# Designing a minibinder against a TnsA-like endonuclease subunit

The target is the TnsA-like heteromeric transposase endonuclease subunit from *Streptomyces*, or possibly one domain of it.

Target sequence: MTGTDQRAVWSHCCGFDELVVPYAVMCGEALDPRRDWTARWMVTWQVDGSDIVCPVRDLATFPWTRAQPVRAFSWRPGQRHRPGLAFMGATGRGHGFESLAERRALTVLDFCGQVRDVLSQPFRLRFLDGARRAHIPDFLVATAGATLLIDVRPAHLVKESDVTVFAATGRGAASAGWRYLVVTGWRNNVADTVEALARGRRRHTDPLGLEDRAA

Starting binder sequence: MRKLTEEQKEFLKKYFFELLKKAAGYSEEEAKEILENSLKKIEAALFTLGFYASKYPGFKELFEEFKKLIE

Backbone model:
């Protein structure tokens, strides 16, 4: 046991993926078994009022810090929840959300302390699964250790048609070297942790070079 | 939305489309989609050409030549 164990453990215990109940994303290879699938699946970005189209093959190198959300955050007649902006201390900016679950995900991301940038509704993915289908993921997140692509879908709202969508999105993310997470819920006491953060829990740091807790 | 001139459109149809297929290795269908999106307005064309200029051989010269047609 090292003399710095207490400091080393704090940042390790606060990783975003440790706070969520993830959906088990199915392998997407069967959706399009062709070797050139990354040149066939397409992504549309929004950059300064312009649609920019590129294949999934170029996803990793796209300068998405210059992009804006592909969908306007506006209230529609009949919606029960208003979209809004959530300020994140990590970026110093407001970020769009369309549900309370999405707002909570932004709060938990900000708590984890390693976020460098966030893009809400980063792009529209069009993929082939025997028919061309489309999906707009909820968040694209640059962190110190990885790029995360995130969909927020409470467990009771996951539909059978979402299985294919998540598999396609995960395959696209993997091809870019990104991690893909579908957040269906939160582990025990996450709400309490978020409330403690709001009351000024600021002592957590990530001592550089923390090792994994588990093997 | 700003429109491209006919000269700018013909440049993209003649040169950009062929480089997407030959230098970037896209299929005809995908190259056409990228081209058609770029033809919608000048800002989309400029961004797309600049992006490809950083990725694939031949696109830097194409991008510089396209900029001459604007200025």
């Amino acid at each position: 046991m090292t003399g710095t164990d207490q400091r080393a453990v704090w940042s390790h215990c606060c990783g975003f993926d440790e706070l969520v109940v993830p959906y088990a994303v199915m392998c997407g290879e069967a959706l399009d078994p062709r070797r050139d699938w990354t040149a066939r699946w397409m992504v549309t970005w929004q950059v300064d009022g312009s649609d920019i189209v590129c294949p999934v093959r170029d996803l990793a190198t796209f300068p998405w810090t210059r992009a804006q959300p592909v969908r306007a955050f506006s209230w529609r007649p009949g919606q029960r929840h208003r979209p809004g902006l959530a300020f994140m201390g990590a970026t110093g900016r407001g970020h769009g959300f369309e549900s309370l679950a999405e707002r909570r995900a932004l709060t938990v991301l900000d708590f984890c302390g390693q976020v460098r940038d966030v893009l809400s509704q980063p792009f529209r993915l069009r993929f082939l699964d025997g028919a061309r289908r489309a999906h707009i993921p909820d968040f694209l997140v640059a962190t110190a250790g990885a790029t995360l692509l995130i969909d927020v879908r409470p467990a009771h709202l996951v539909k059978e048609s979402d299985v294919t969508v998540f598999a396609a999105t995960g395959r696209g993310a993997a091809s870019a070297g990104w991690r893909y997470l579908v957040v269906t819920g939160w582990r025990n006491n996450v709400a309490d942790t978020v409330e403690a953060l709001a009351r000024g829990r600021r002592r957590h740091t990530d001592p550089l070079g923390l090792e994994d807790r588990a093997a | 939305m700003r429109k491209l001139t006919e000269e700018q459109k013909e440049f993209l149809k003649k040169y950009f489309f062929e480089l997407l297929k030959k230098a970037a290795g896209y299929s005809e269908e995908e190259a056409k989609e990228i081209l058609e999106n770029s033809l919608k307005k000048i800002e989309a064309a400029l961004f797309t050409l600049g992006f490809y200029a950083s990725k694939y051989p031949g696109f830097k010269e194409l991008f510089e030549e396209f900029k001459k047609l604007i200025e």

All structures and binding effects described here come from computation, not from measurement.

## 1. p.Glu43Asn and p.Phe47Tyr

In the binder's third helix, Glu43 grazes target Ser50, while Phe47 nestles among target Val47, Ile52, Phe62, Pro63 and Arg66. What do p.Glu43Asn and p.Phe47Tyr do to predicted affinity?

They lower it sharply, and no reliable binding arrangement emerges. Tyrosine's hydroxyl may be unwelcome in this largely nonpolar patch, though asparagine could also weaken the helix. The starting design remains the current lead.

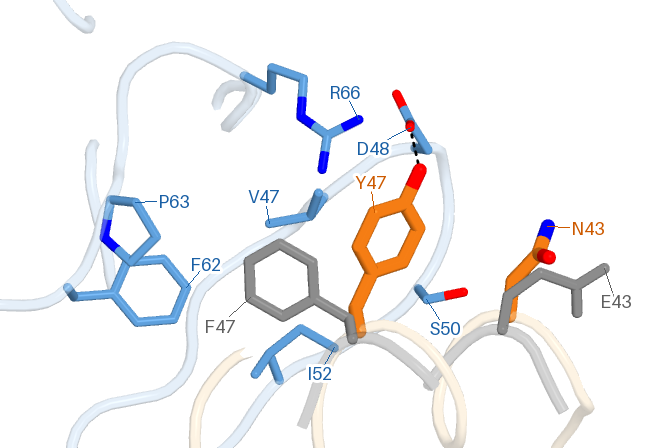
Binder p.Phe47Tyr and p.Glu43Asn near target Val47, Ser50, Ile52 and Phe62, with old side chains gray, new ones orange and target residues blue. In every panel, a dashed line is a polar contact in that particular model; a bond that most other predictions lack is treated as absent in the text.

## 2. p.Glu33Arg and p.Phe47Met

Binder Glu33, in the second helix, rests against target Met42 and Val53 and forms a salt bridge with Arg126. Phe47 covers the nonpolar patch. Could p.Glu33Arg with p.Phe47Met cost the binder some grip?

Yes, the predicted grip loosens greatly, and the binder's placement becomes uncertain. Arginine would face a like charge in Arg126, and flexible methionine lacks the ring's broad face. Either could be responsible, and neither is kept.

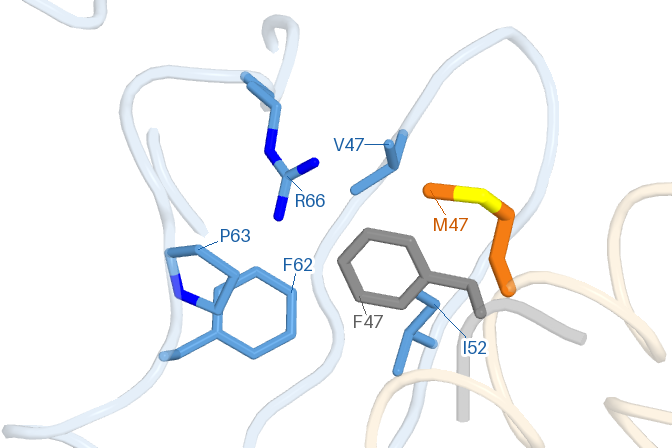
Binder p.Phe47Met among target Val47, Ile52, Phe62, Pro63 and Arg66.

## 3. p.Gly25Gln and p.Lys55Ile

The binder's loop residue Gly25 brushes target Arg57. Lys55, in its third helix, forms a salt bridge with target Asp58 and a hydrogen bond with Thr61. How is binding affected by p.Gly25Gln and p.Lys55Ile?

Very negatively, the prediction says, with no convincing complex. Isoleucine can make neither polar contact, and the loop may need backbone angles that only glycine adopts easily. Both substitutions are dropped.

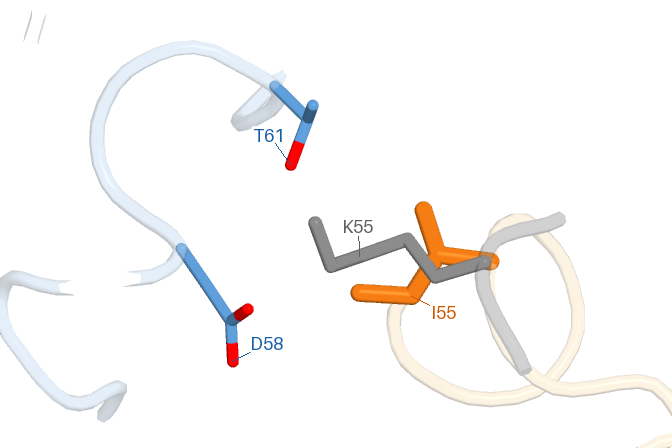
Binder p.Lys55Ile beside target Asp58 and Thr61.

## 4. p.Glu33Tyr and p.Lys55Asn

Binder Glu33 pairs with target Arg126, and binder Lys55 with target Asp58. What does replacing both, through p.Glu33Tyr and p.Lys55Asn, do to affinity?

It raises the predicted affinity, although both salt bridges go. Tyr33 lies against target Met42, Val53 and Arg126, and Asn55 keeps the hydrogen bond to Thr61. Binder Ser38 gains a hydrogen bond to the target's Val53 backbone and Tyr56 leans on Asp58, while binder Asn37 loses target Asp51 and Val53, and Lys41 loses its bond to Ser50. Ring packing may compensate for the lost charge pairs, but neither substitution can be credited alone. This candidate becomes the current lead.

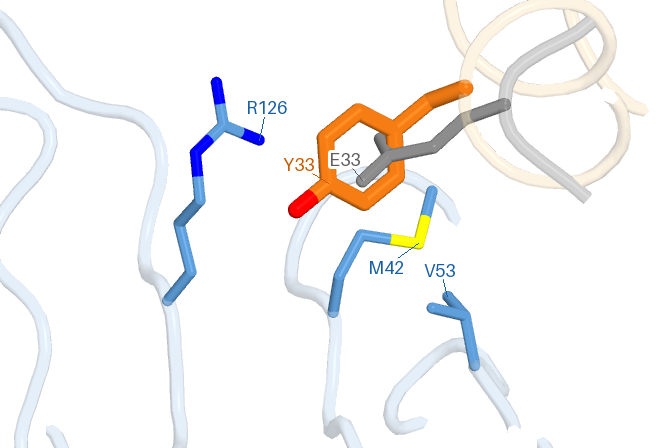
Binder p.Glu33Tyr against target Met42, Val53 and Arg126.

## 5. p.Tyr33Trp and p.Ser38Phe

Binder Tyr33 covers target Met42, Val53 and Arg126, and Ser38, on the same helix, hydrogen-bonds to the Val53 backbone. Could p.Tyr33Trp with p.Ser38Phe loosen the binder's hold?

Yes, the modelled hold weakens greatly, leaving no dependable fit. Phenylalanine cannot replace serine's hydroxyl, and two larger side chains may crowd the target strand. The current lead stands.

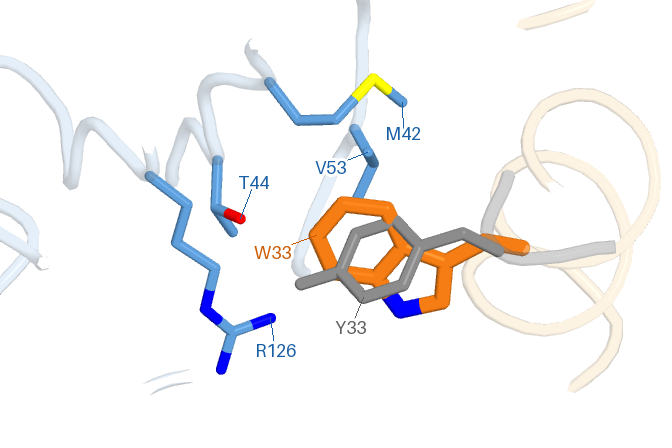
Binder p.Tyr33Trp near target Met42, Val53 and Arg126.

## 6. p.Asn55Arg and p.Gly58Asp

Binder Asn55 hydrogen-bonds to target Thr61, whereas binder Gly58 sits in a loop without lasting target contact. How does binding respond to p.Asn55Arg and p.Gly58Asp?

Negatively, in the prediction. Arg55 forms a salt bridge with target Asp58 and touches Thr61, but the hydrogen bond is gone. The binder's new aspartate makes no steady contact, and its Lys41 settles against target Ser50. An exposed salt bridge may be worth little, or the loop may miss its glycine. The pair is not kept.

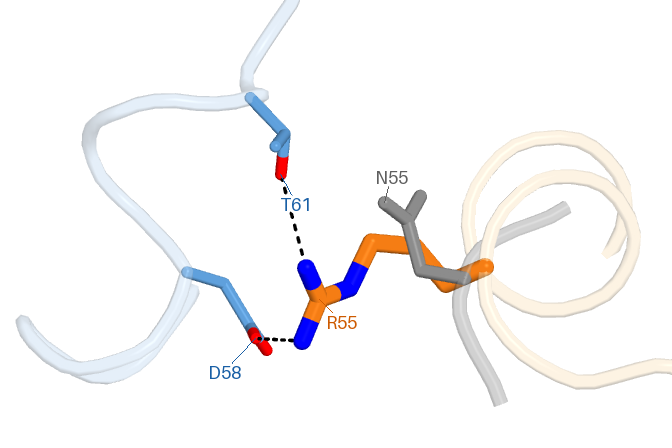
Binder p.Asn55Arg beside target Asp58 and Thr61.

## 7. p.Ala24Gly and p.Tyr33Glu

Ala24, in the binder's first helix, hydrogen-bonds through its backbone to target Arg57, and Tyr33 lies over target Met42, Val53 and Arg126. What do p.Ala24Gly and p.Tyr33Glu do to predicted affinity?

They lower it greatly. Yet Gly24 keeps the backbone bond, and Glu33 restores the Arg126 salt bridge. Binder Asn37 regains target Asp51 and Val53, and Tyr52 bonds to Asp58, while Ser38 loses its backbone partner. These contacts don't explain the drop. Glycine may destabilize the helix, but its effect is not isolated. The current lead is unchanged.

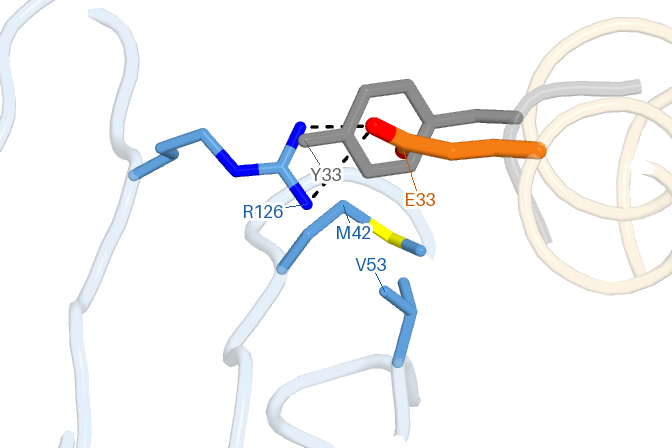
Binder p.Tyr33Glu with target Met42, Val53 and Arg126.

## 8. p.Glu30Trp and p.Phe47Ile

Glu30, in the binder's second helix, touches target Ala39, Arg40 and Met42, close to the like charge of Asp36. Phe47 occupies the patch around target Ile52 and Phe62. Could p.Glu30Trp with p.Phe47Ile cost some grip?

Yes, much of the predicted grip is lost, and no clear binding position remains. Tryptophan removes the charge but may be too bulky, while branched isoleucine may fill the patch poorly. Both are discarded.

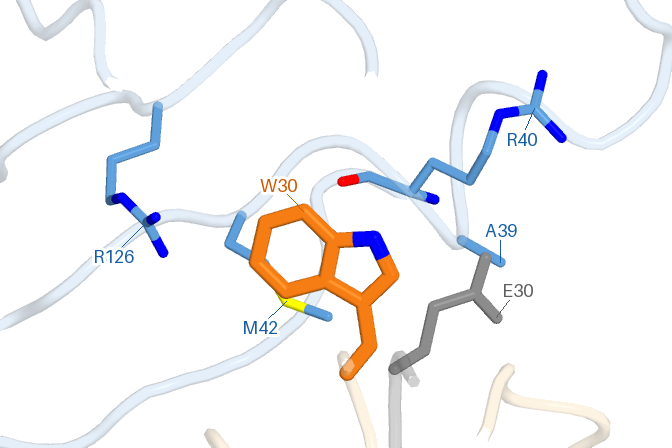
Binder p.Glu30Trp near target Ala39, Arg40 and Met42.

## 9. p.Ile34Phe and p.Phe47Trp

Binder Ile34, in the second helix, rests on target Pro55, and Phe47 sits between target Val47, Ile52, Phe62, Pro63 and Arg66. How is binding affected by p.Ile34Phe and p.Phe47Trp?

It is predicted to suffer badly, with no trustworthy complex. Both positions stay hydrophobic but grow, suggesting that shape matters as well as greasiness. Neither substitution carries forward.

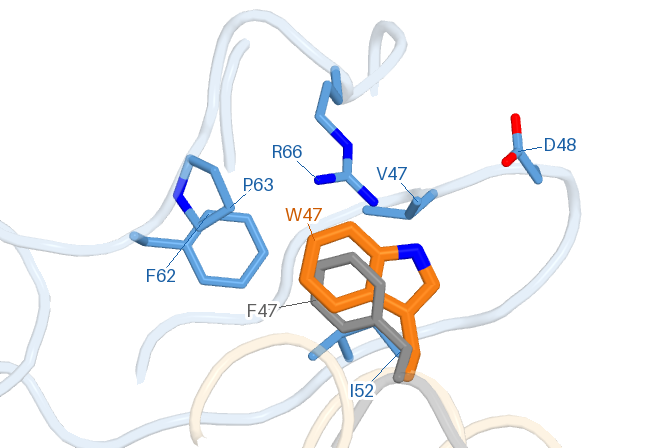
Binder p.Phe47Trp among target Val47, Ile52, Phe62, Pro63 and Arg66.

## 10. p.Tyr52Leu and p.Asn55Met

In the current lead's third helix, Tyr52 only skims target Pro55 and Asp58, and Asn55 hydrogen-bonds to Thr61. What do p.Tyr52Leu and p.Asn55Met do to affinity?

They cut the computed affinity steeply, and the binder finds no settled position. Both remove polar groups near target Asp58 and Thr61, which may leave those residues shielded from water without partners. The current lead stays.

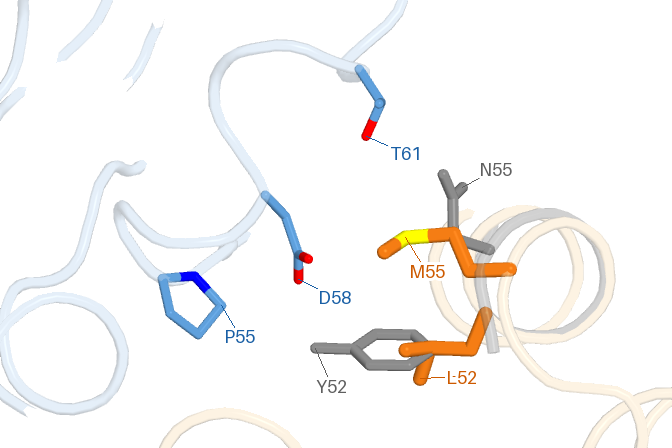
Binder p.Asn55Met and p.Tyr52Leu, laid onto the current lead's pose, near target Pro55, Asp58 and Thr61.

## 11. p.Ala24Ile and p.Phe47Arg

Binder Ala24 reaches target Arg57 through its backbone, and Phe47 lies in the nonpolar patch edged by target Arg66. Could p.Ala24Ile with p.Phe47Arg weaken the grip?

Yes, the expected grip is far weaker, and the arrangement is unresolved. Arginine would bring charge into a greasy site beside another arginine, and isoleucine may crowd the end of the first helix. Both are set aside.

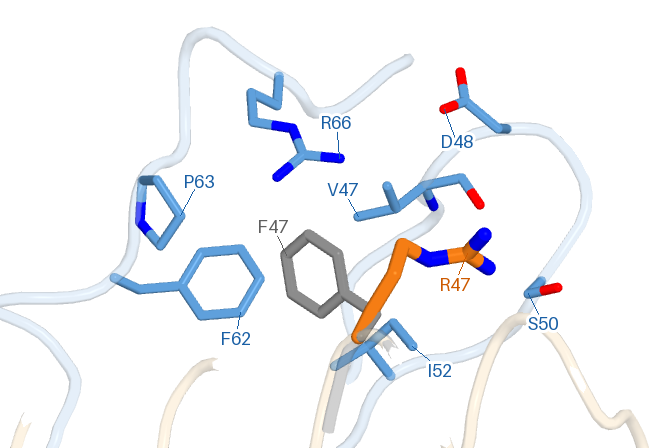
Binder p.Phe47Arg, laid onto the current lead's pose, among target Val47, Ile52, Phe62 and Arg66.

## 12. p.Phe51Trp and p.Tyr56Glu

Binder Phe51, in the third helix, presses against target Asp58, Phe62 and Pro63. Tyr56, in the following loop, touches and hydrogen-bonds to Asp58. How does binding fare with p.Phe51Trp and p.Tyr56Glu?

Far worse, by prediction, and without a credible fit. Glutamate would swap a hydrogen-bond donor for a charge that repels Asp58, and tryptophan may overfill its space. The candidate is rejected.

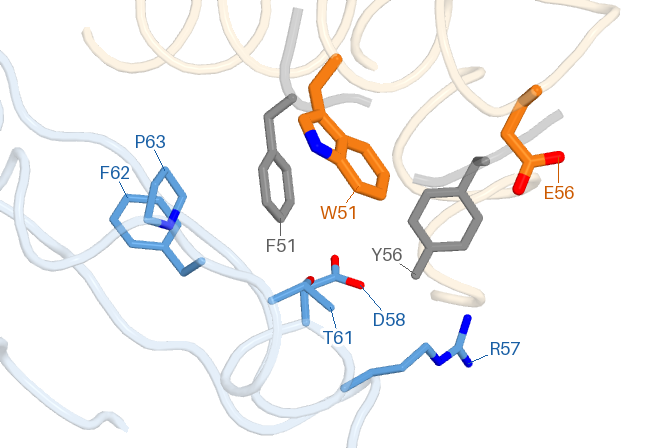
Binder p.Phe51Trp and p.Tyr56Glu, laid onto the current lead's pose, near target Asp58, Phe62 and Pro63.

## 13. p.Tyr33Lys and p.Tyr52Leu

Binder Tyr33 contacts target Met42, Val53 and Arg126, while Tyr52 lies at the fringe of target Pro55 and Asp58. What do p.Tyr33Lys and p.Tyr52Leu do to predicted affinity?

They reduce it drastically, leaving the placement in doubt. Lysine, like arginine earlier, would put positive charge near Arg126. However, Leu52 also appeared in another much weaker candidate, so the cause is ambiguous. Neither is retained.

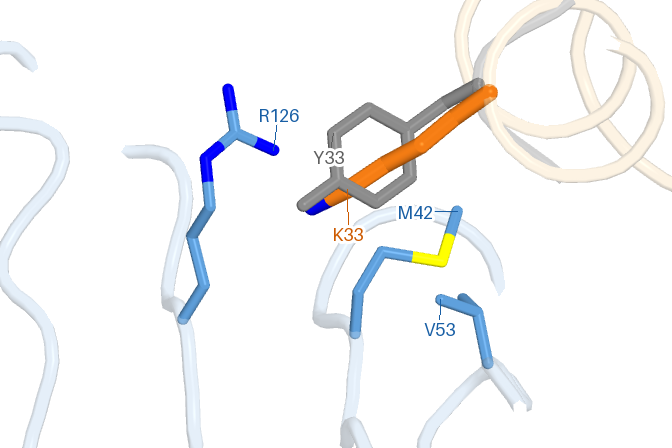
Binder p.Tyr33Lys, laid onto the current lead's pose, near target Met42, Val53 and Arg126.

## 14. p.Tyr52Phe and p.Tyr56Leu

Binder Tyr52 lightly touches target Pro55 and Asp58, and Tyr56 hydrogen-bonds to that aspartate. Could p.Tyr52Phe with p.Tyr56Leu cost the binder its hold?

Yes, the predicted hold slackens severely, and no reliable complex forms in the model. Both hydroxyls disappear, along with the ring at position 56, suggesting that Asp58 needs hydrogen-bond donors around it. The current lead keeps its tyrosines.

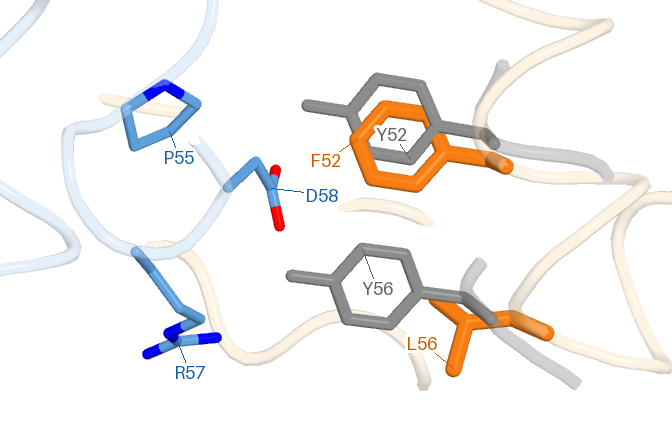
Binder p.Tyr56Leu and p.Tyr52Phe, laid onto the current lead's pose, near target Pro55, Arg57 and Asp58.

## 15. p.Phe47Tyr and p.Phe51Tyr

Binder Phe47 and Phe51, a helical turn apart, both lie against target Phe62 and Pro63. How is binding affected by p.Phe47Tyr and p.Phe51Tyr?

Very negatively in the model, which cannot place the binder with confidence. Each ring gains only a hydroxyl, but burying one without a partner is costly, and the space may be tight. Both phenylalanines stay.

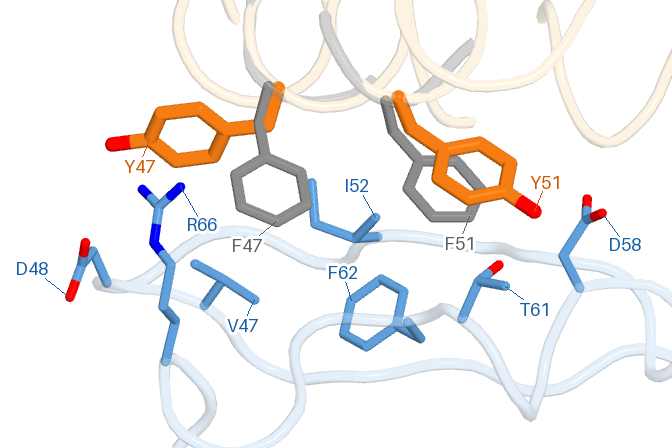
Binder p.Phe47Tyr and p.Phe51Tyr, laid onto the current lead's pose, near target Val47, Ile52, Asp58 and Phe62.

## 16. p.Glu30Ser and p.Tyr33Glu

Binder Glu30 lies against target Ala39, Arg40 and Met42, near the negative Asp36, and Tyr33 covers target Met42, Val53 and Arg126. What do p.Glu30Ser and p.Tyr33Glu do to affinity?

They raise the predicted affinity greatly. Ser30 hydrogen-bonds to the target's Ala39 backbone, and Glu33 touches Met42 and bridges to Arg126. Binder Asn37 recovers target Asp51 and Val53, and Tyr52 bonds to Asp58, while Ala24, Ser38 and Asn55 lose their hydrogen bonds to the target.

Since p.Tyr33Glu also featured in the much weaker candidate 7, its companion substitution seems to matter. Serine plausibly relieves repulsion from Asp36 while fitting close to the target backbone, though it is never tested alone. This candidate becomes the current lead.

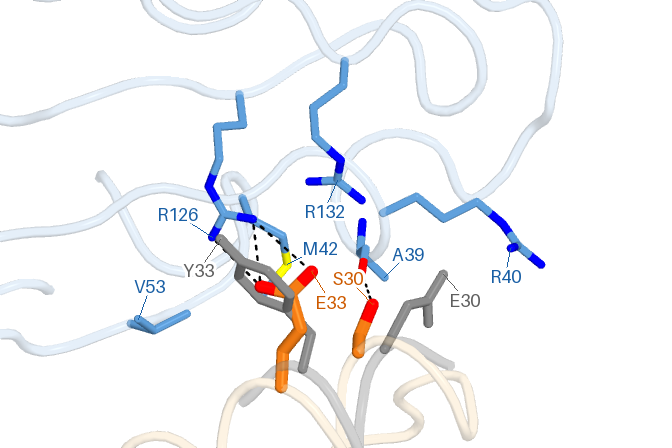
Binder p.Tyr33Glu and p.Glu30Ser beside target Ala39, Arg40, Met42 and Arg126.

## What this target wants from a binder

Candidate 16 is the best design overall, with a confidently modelled interface and far stronger predicted binding than the start. Its net changes are p.Glu30Ser and p.Lys55Asn.

Final binder sequence: MRKLTEEQKEFLKKYFFELLKKAAGYSEESAKEILENSLKKIEAALFTLGFYASNYPGFKELFEEFKKLIE

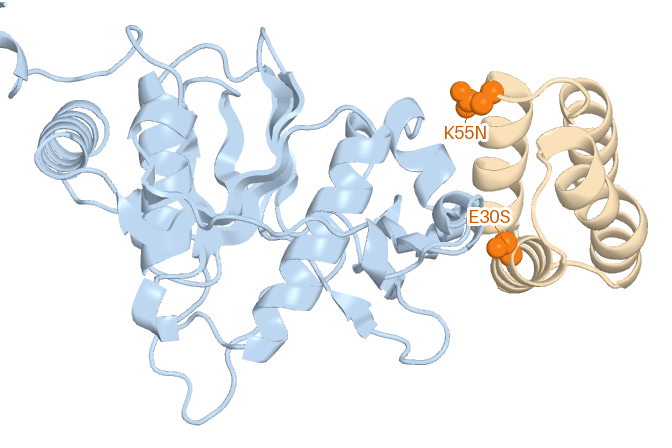
The final complex, with the target pale blue, the binder pale orange and side chains that differ from the start as orange spheres.

Because substitutions always come in pairs, lessons about single positions are inferences. The predictions favor phenylalanine at binder positions 47 and 51, covering the target's nonpolar patch around Phe62 and Pro63, and Ile34 against target Pro55. They favor tyrosines at 26, 52 and 56, all hydrogen-bonding to target Asp58.

Along the binder's second helix, they favor small, polar Ser30 beside target Ala39, and Glu33 opposite Arg126, though tyrosine is also accommodated at 33. Binder Asn37 and Lys41 bond to the target backbone at Asp51 and Gly49. Asparagine is retained at 55, although it ends without a steady target contact.

The predictions argue against replacing either phenylalanine, adding bulk along the second helix, placing positive charge near target Arg126, and surrounding target Asp58 with acidic side chains or stripping away its hydrogen-bond donors.